# Fitting a minibinder to the helical face of a DUF2383 protein

The site on this DUF2383 domain-containing protein from Niabella mixes exposed leucines and aromatic rings with charged side chains. A binder has to cover the greasy surface while leaving polar groups either paired or in water. All structures and outcomes here are computed, so experiments could tell a different story.

Target sequence: MHPTDNTIQETEALNDLLQINMDKITLYEKLKRYCAGCYLAEIIEELIQQSRSFVEVLRSCIPETAYNNPGVLSHTIYRLWNDLRALYSVNETLGLLAALEYNEDATIRAYEIVLSDLFQNDALCSLLKHQKELLLNNQKTIRLLQLPGKTPDQ

Starting minibinder, 91 residues: SSALEYLRYGAEKHVEYLEKQKPPVSREAARYLREGLRGLFRRLGIDEDDIEYFMEKLREVRDSPQEERRELMIEVLKEVAKLLRRLEEEQ

Each round mutates the parent sequence, meaning the best design so far, and is judged against it.

## Helix 1 and the target's aromatic residues

Round 1 introduces Y9Q/H14V, which is predicted to weaken binding greatly. In the parent sequence, His14 nestles among target Trp81, Leu84, Arg85 and Tyr88, hydrogen bonding to Tyr88 and the Trp81 backbone, while binder Tyr9 only grazes target Arg109. The variant cannot be placed reliably. Valine's inability to make those bonds is a plausible cause, though the two mutations are not separated.

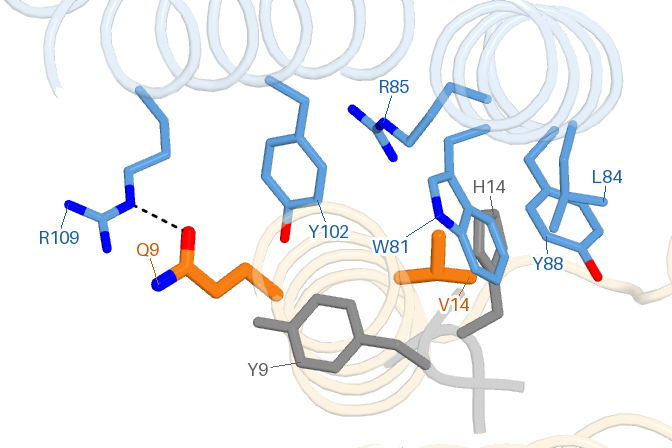
H14V and Y9Q near target Trp81, Tyr88 and Arg109, with old side chains gray, new ones orange and target residues blue. Only one of the repeated predictions is pictured each time, with dashes for its possible hydrogen bonds; the description keeps to bonds found in a majority of the models.

Round 2 tries Q21M, and predicted binding stays about the same. Binder Gln21 has no lasting partner, and methionine just brushes target Leu94. Elsewhere the binder gains contact with target Tyr102 and loses some with Tyr88. The mutation is not kept.

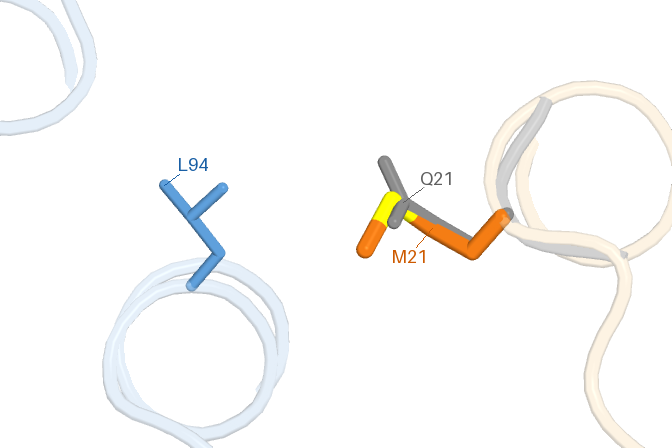
Q21M beside target Leu94, with the old binder laid onto the new pose.

In round 3, Y6F/P24E has little effect on predicted stability. Binder Phe6 keeps tyrosine's contacts with target Ser74 and Ile77 and adds Tyr78, Arg109, Ala110 and Ile113. Binder position 24 skims target Tyr88 and Ser89 with either residue. More contacts need not mean a better design, and the parent sequence stays.

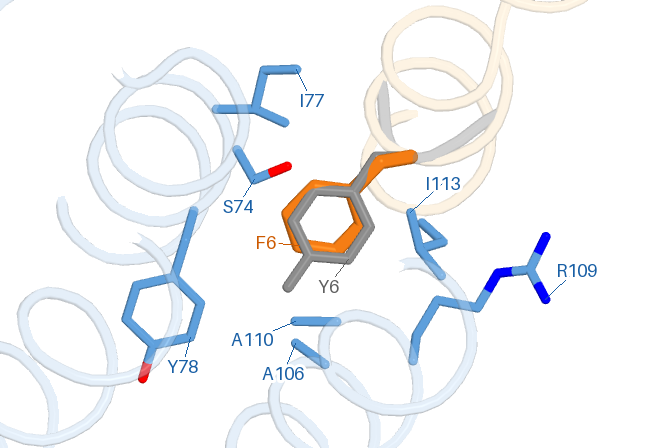
Y6F among target Ser74, Ile77, Tyr78 and Ile113, with the old binder laid onto the new pose.

## Where helices 1 and 2 meet the hydrophobic stripe

Round 4 brings L7W/Y32L, a pair predicted to destabilize the complex severely. Binder Leu7 rests against target Ile77 and Trp81, while binder Tyr32 covers target Leu80, Leu84 and Leu87 and hydrogen bonds to Asp83. No dependable bound arrangement emerges for the variant. Tryptophan may be too bulky, and leucine lacks tyrosine's reach and hydroxyl, so either could be responsible.

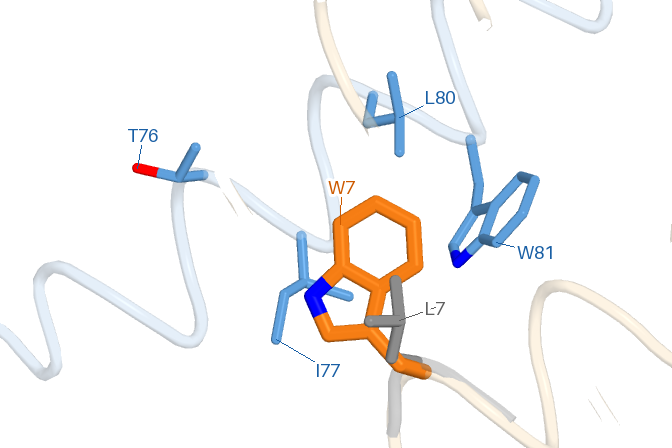
L7W near target Ile77, Leu80 and Trp81, with the variant laid onto the earlier design's pose.

With E28F/R43A in round 5, predicted binding is essentially unchanged. Binder Phe28 retains glutamate's contact with target Leu87 and also reaches Tyr34, whereas binder Ala43 gives up most of arginine's contact with target Leu73. The effects may cancel or may both be small. Neither mutation is carried forward.

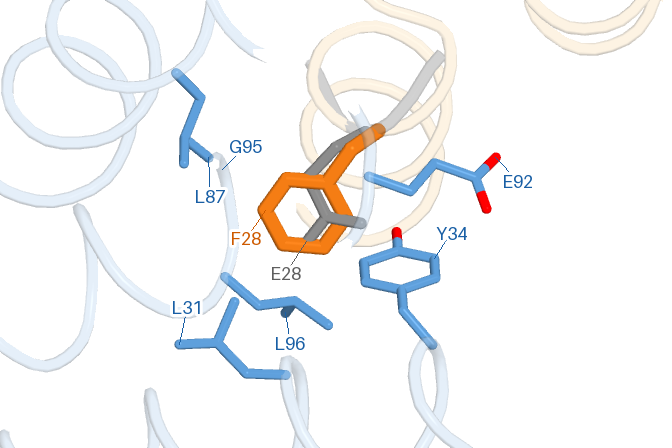
E28F near target Tyr34 and Leu87, with the old binder laid onto the new pose.

## Around target Trp81 and Tyr88

Round 6 tests H14Q/Q21M, which is predicted to strengthen binding greatly and becomes the parent sequence. Binder Gln14 preserves the hydrogen bonds to target Tyr88 and the Trp81 backbone, while its close packing narrows to Trp81 and Leu84. Binder Met21 now leans on target Leu94. Since Q21M alone changes little, H14Q probably drives the gain, alone or together with methionine. Flexible glutamine may make the same bonds with less strain.

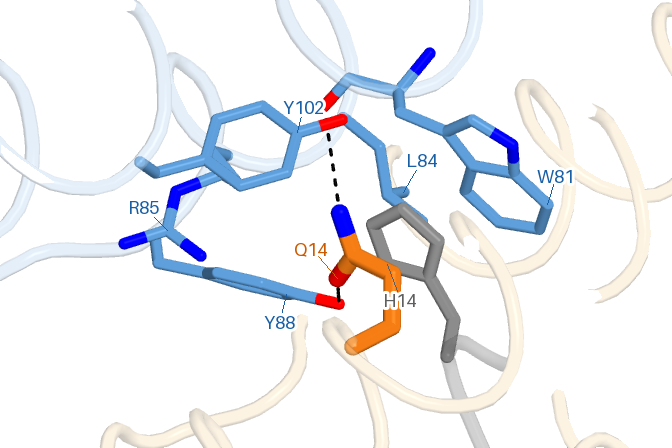
H14Q among target Trp81, Leu84, Arg85 and Tyr88.

In round 7, A11W/R43Y is predicted to weaken binding sharply. Binder Ala11 lies against target Trp81, and binder Arg43 touches target Leu73 and hydrogen bonds to Thr76 and the Gly71 backbone. The variant has no trustworthy placement. Losing Arg43 is tolerated in round 5, so crowding at position 11 seems likelier, although the new tyrosine could contribute.

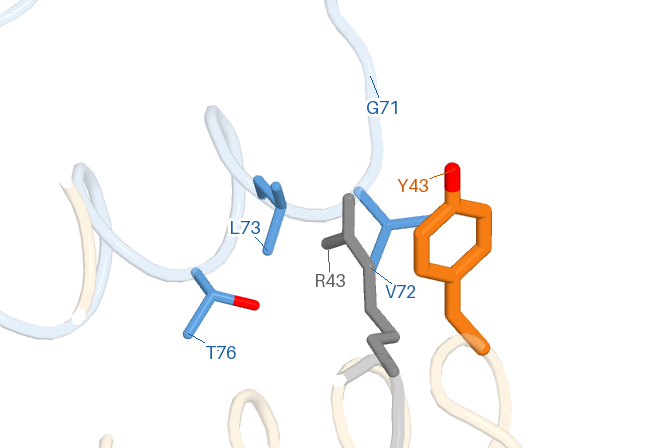
R43Y near target Gly71, Leu73 and Thr76.

Round 8, Y6K/L77A, leaves predicted stability about level and is not adopted. In this parent sequence, Tyr6 spans target Ser74, Ile77, Arg109, Ala110 and Ile113. Lysine keeps only Ser74, with a hydrogen bond. Binder Ala77 loses leucine's contact with target Trp81, while the backbone of binder Leu7 regains a hydrogen bond to that tryptophan. Such adjustments may offset the losses.

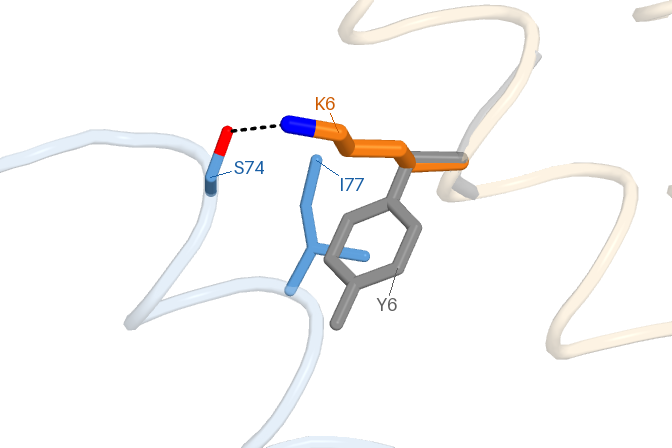
Y6K beside target Ser74 and Ile77, with the old binder laid onto the new pose.

Round 9 makes the single mutation Y17E, predicted to destabilize the complex markedly. Binder Tyr17 lies across target Arg85, Tyr88 and Val90. Glutamate forms a salt bridge with Arg85 but surrenders that packing, suggesting that a charge pair cannot replace the surface a ring buries here.

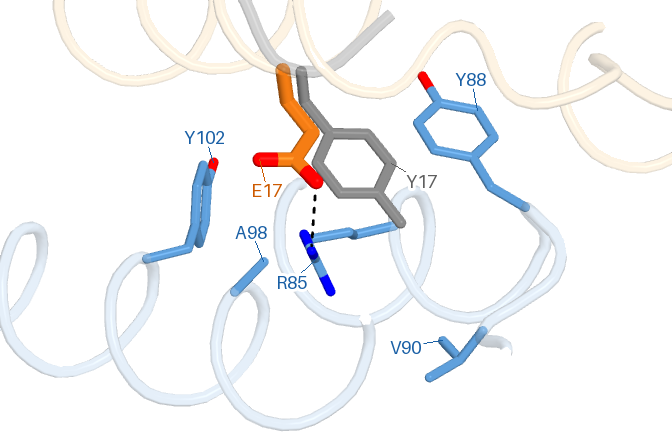
Y17E near target Arg85, Tyr88 and Val90.

Q14H/V61I, in round 10, is predicted to weaken binding substantially. Binder His14 still bonds to the backbone of target Trp81 and adds packing with Tyr88 and Tyr102, but lacks glutamine's hydrogen bond to Tyr88. Binder position 61 has no steady target contact with either residue. This supports a preference for Gln14, though the missing bond cannot be the whole reason, because histidine makes it in the starting design.

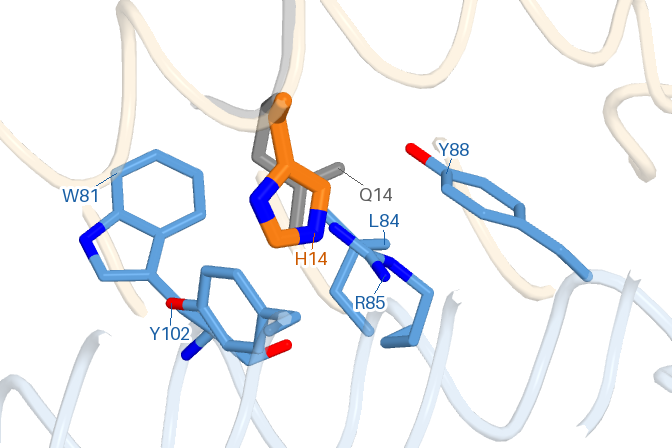
Q14H among target Trp81, Tyr88 and Tyr102.

## The flanks at target Asp105 and Leu87

Round 11 introduces Y9F, which is predicted to stabilize the complex and joins the parent sequence. Binder Phe9 keeps tyrosine's contacts with target Ala106 and Arg109 and adds Asp105, which also gains a salt bridge from binder Lys13. Removing the hydroxyl may let the ring settle against this helix without the cost of stripping water from a polar group.

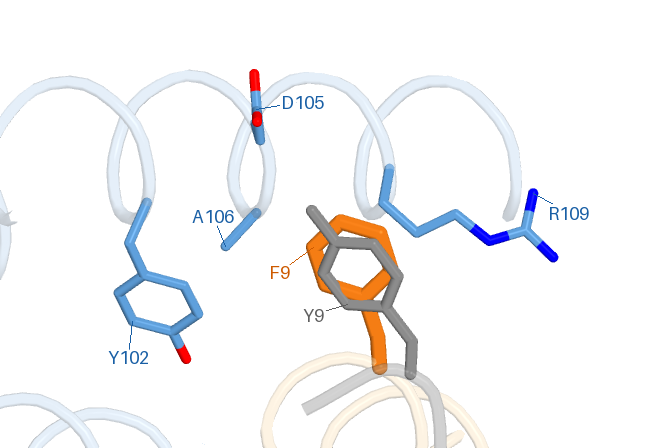
Y9F against target Asp105, Ala106 and Arg109.

In round 12, S26N makes no appreciable difference to predicted binding and is set aside. Serine and asparagine in this binder loop both make only glancing contact with target Leu87, so the swap probably has little to act on.

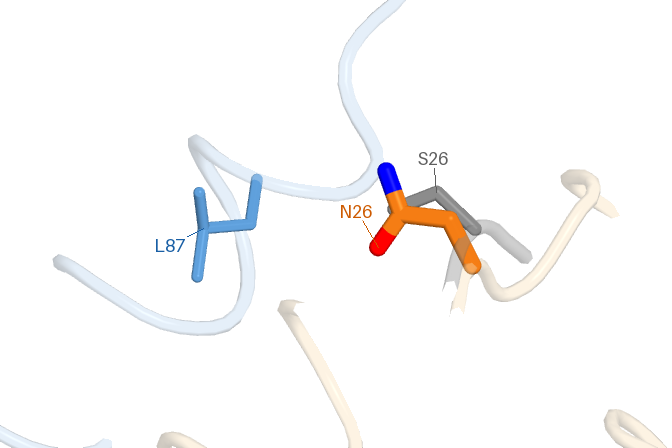
S26N beside target Leu87.

## The helix 1 face and the helix 4 periphery

Round 13 tries A11R, and it is predicted to destabilize the complex drastically. The methyl group of binder Ala11 sits against target Trp81, and with arginine no convincing bound structure appears. Together with the tryptophan variant in round 7, this suggests too little room for a large side chain, whether charged or aromatic.

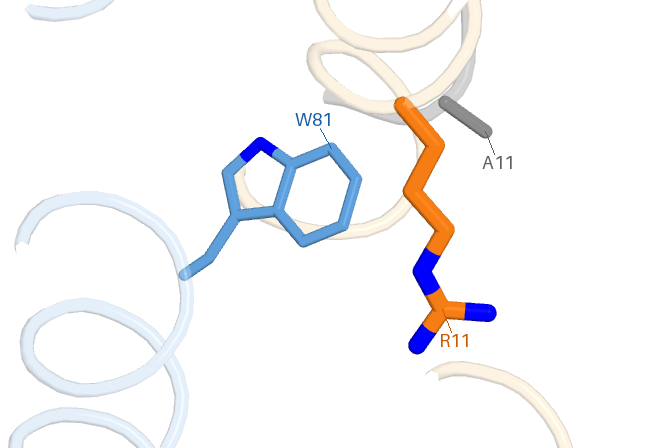
A11R beside target Trp81.

Round 14's pair, R85K/E88M, is predicted to strengthen binding and is carried forward. Neither position in binder helix 4 has a steady target contact before or after. Elsewhere, binder Glu5, Tyr6 and Leu44 gain contact with target Arg109, Asp16 and Leu73, respectively. Direct contacts do not explain the gain, and neither mutation can be credited alone.

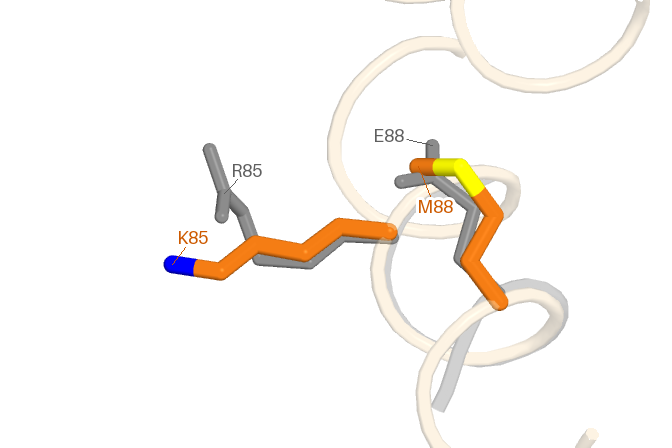
R85K and E88M, with no target residue close enough to be drawn.

With K13H in round 15, predicted stability holds steady, and the parent sequence is retained. Binder Lys13 touches target Tyr102 and forms a salt bridge with Asp105. Histidine keeps both neighbors, adds target Glu101 and trades the salt bridge for a hydrogen bond, apparently a comparable way to satisfy the aspartate.

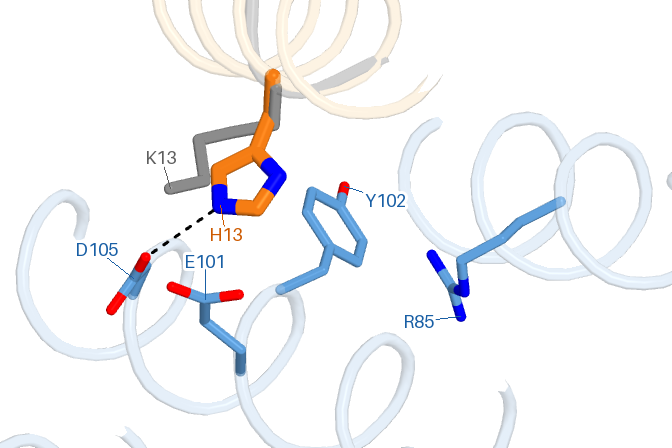
K13H near target Glu101, Tyr102 and Asp105.

## The interface as a whole

The best design carries Y9F/H14Q/Q21M/R85K/E88M. It is predicted to bind far more strongly than the starting design, and its interface is modelled with confidence.

Final sequence: SSALEYLRFGAEKQVEYLEKMKPPVSREAARYLREGLRGLFRRLGIDEDDIEYFMEKLREVRDSPQEERRELMIEVLKEVAKLLKRLMEEQ

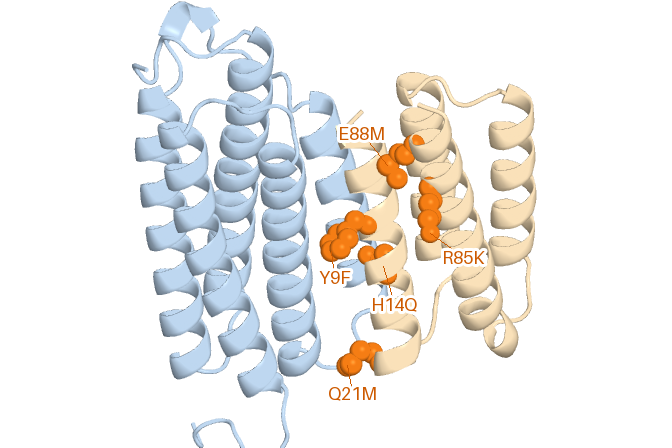
The final complex, with the target pale blue, the binder pale orange and side chains that differ from the start as orange spheres.

The predictions favor a binder that covers the target's stripe from Leu73 to Tyr88 with mostly hydrophobic side chains, here Leu7, Ala29, Tyr32, Leu33 and Leu40. On binder helix 1, they favor a small residue at position 11 against target Trp81, glutamine at 14 bonding to that tryptophan's backbone, and an aromatic ring at 17 over target Arg85 and Tyr88. Beside target Asp105, phenylalanine is preferred to tyrosine at binder position 9, while lysine and histidine serve about equally at 13.

Binder positions 6, 24, 26, 28, 43 and 77 appear more forgiving, although most are tested only in pairs. The predictions argue against bulk at position 11, against trading the ring at 17 for an acid, and against the pairs Y9Q/H14V and L7W/Y32L, which alter the center of the interface.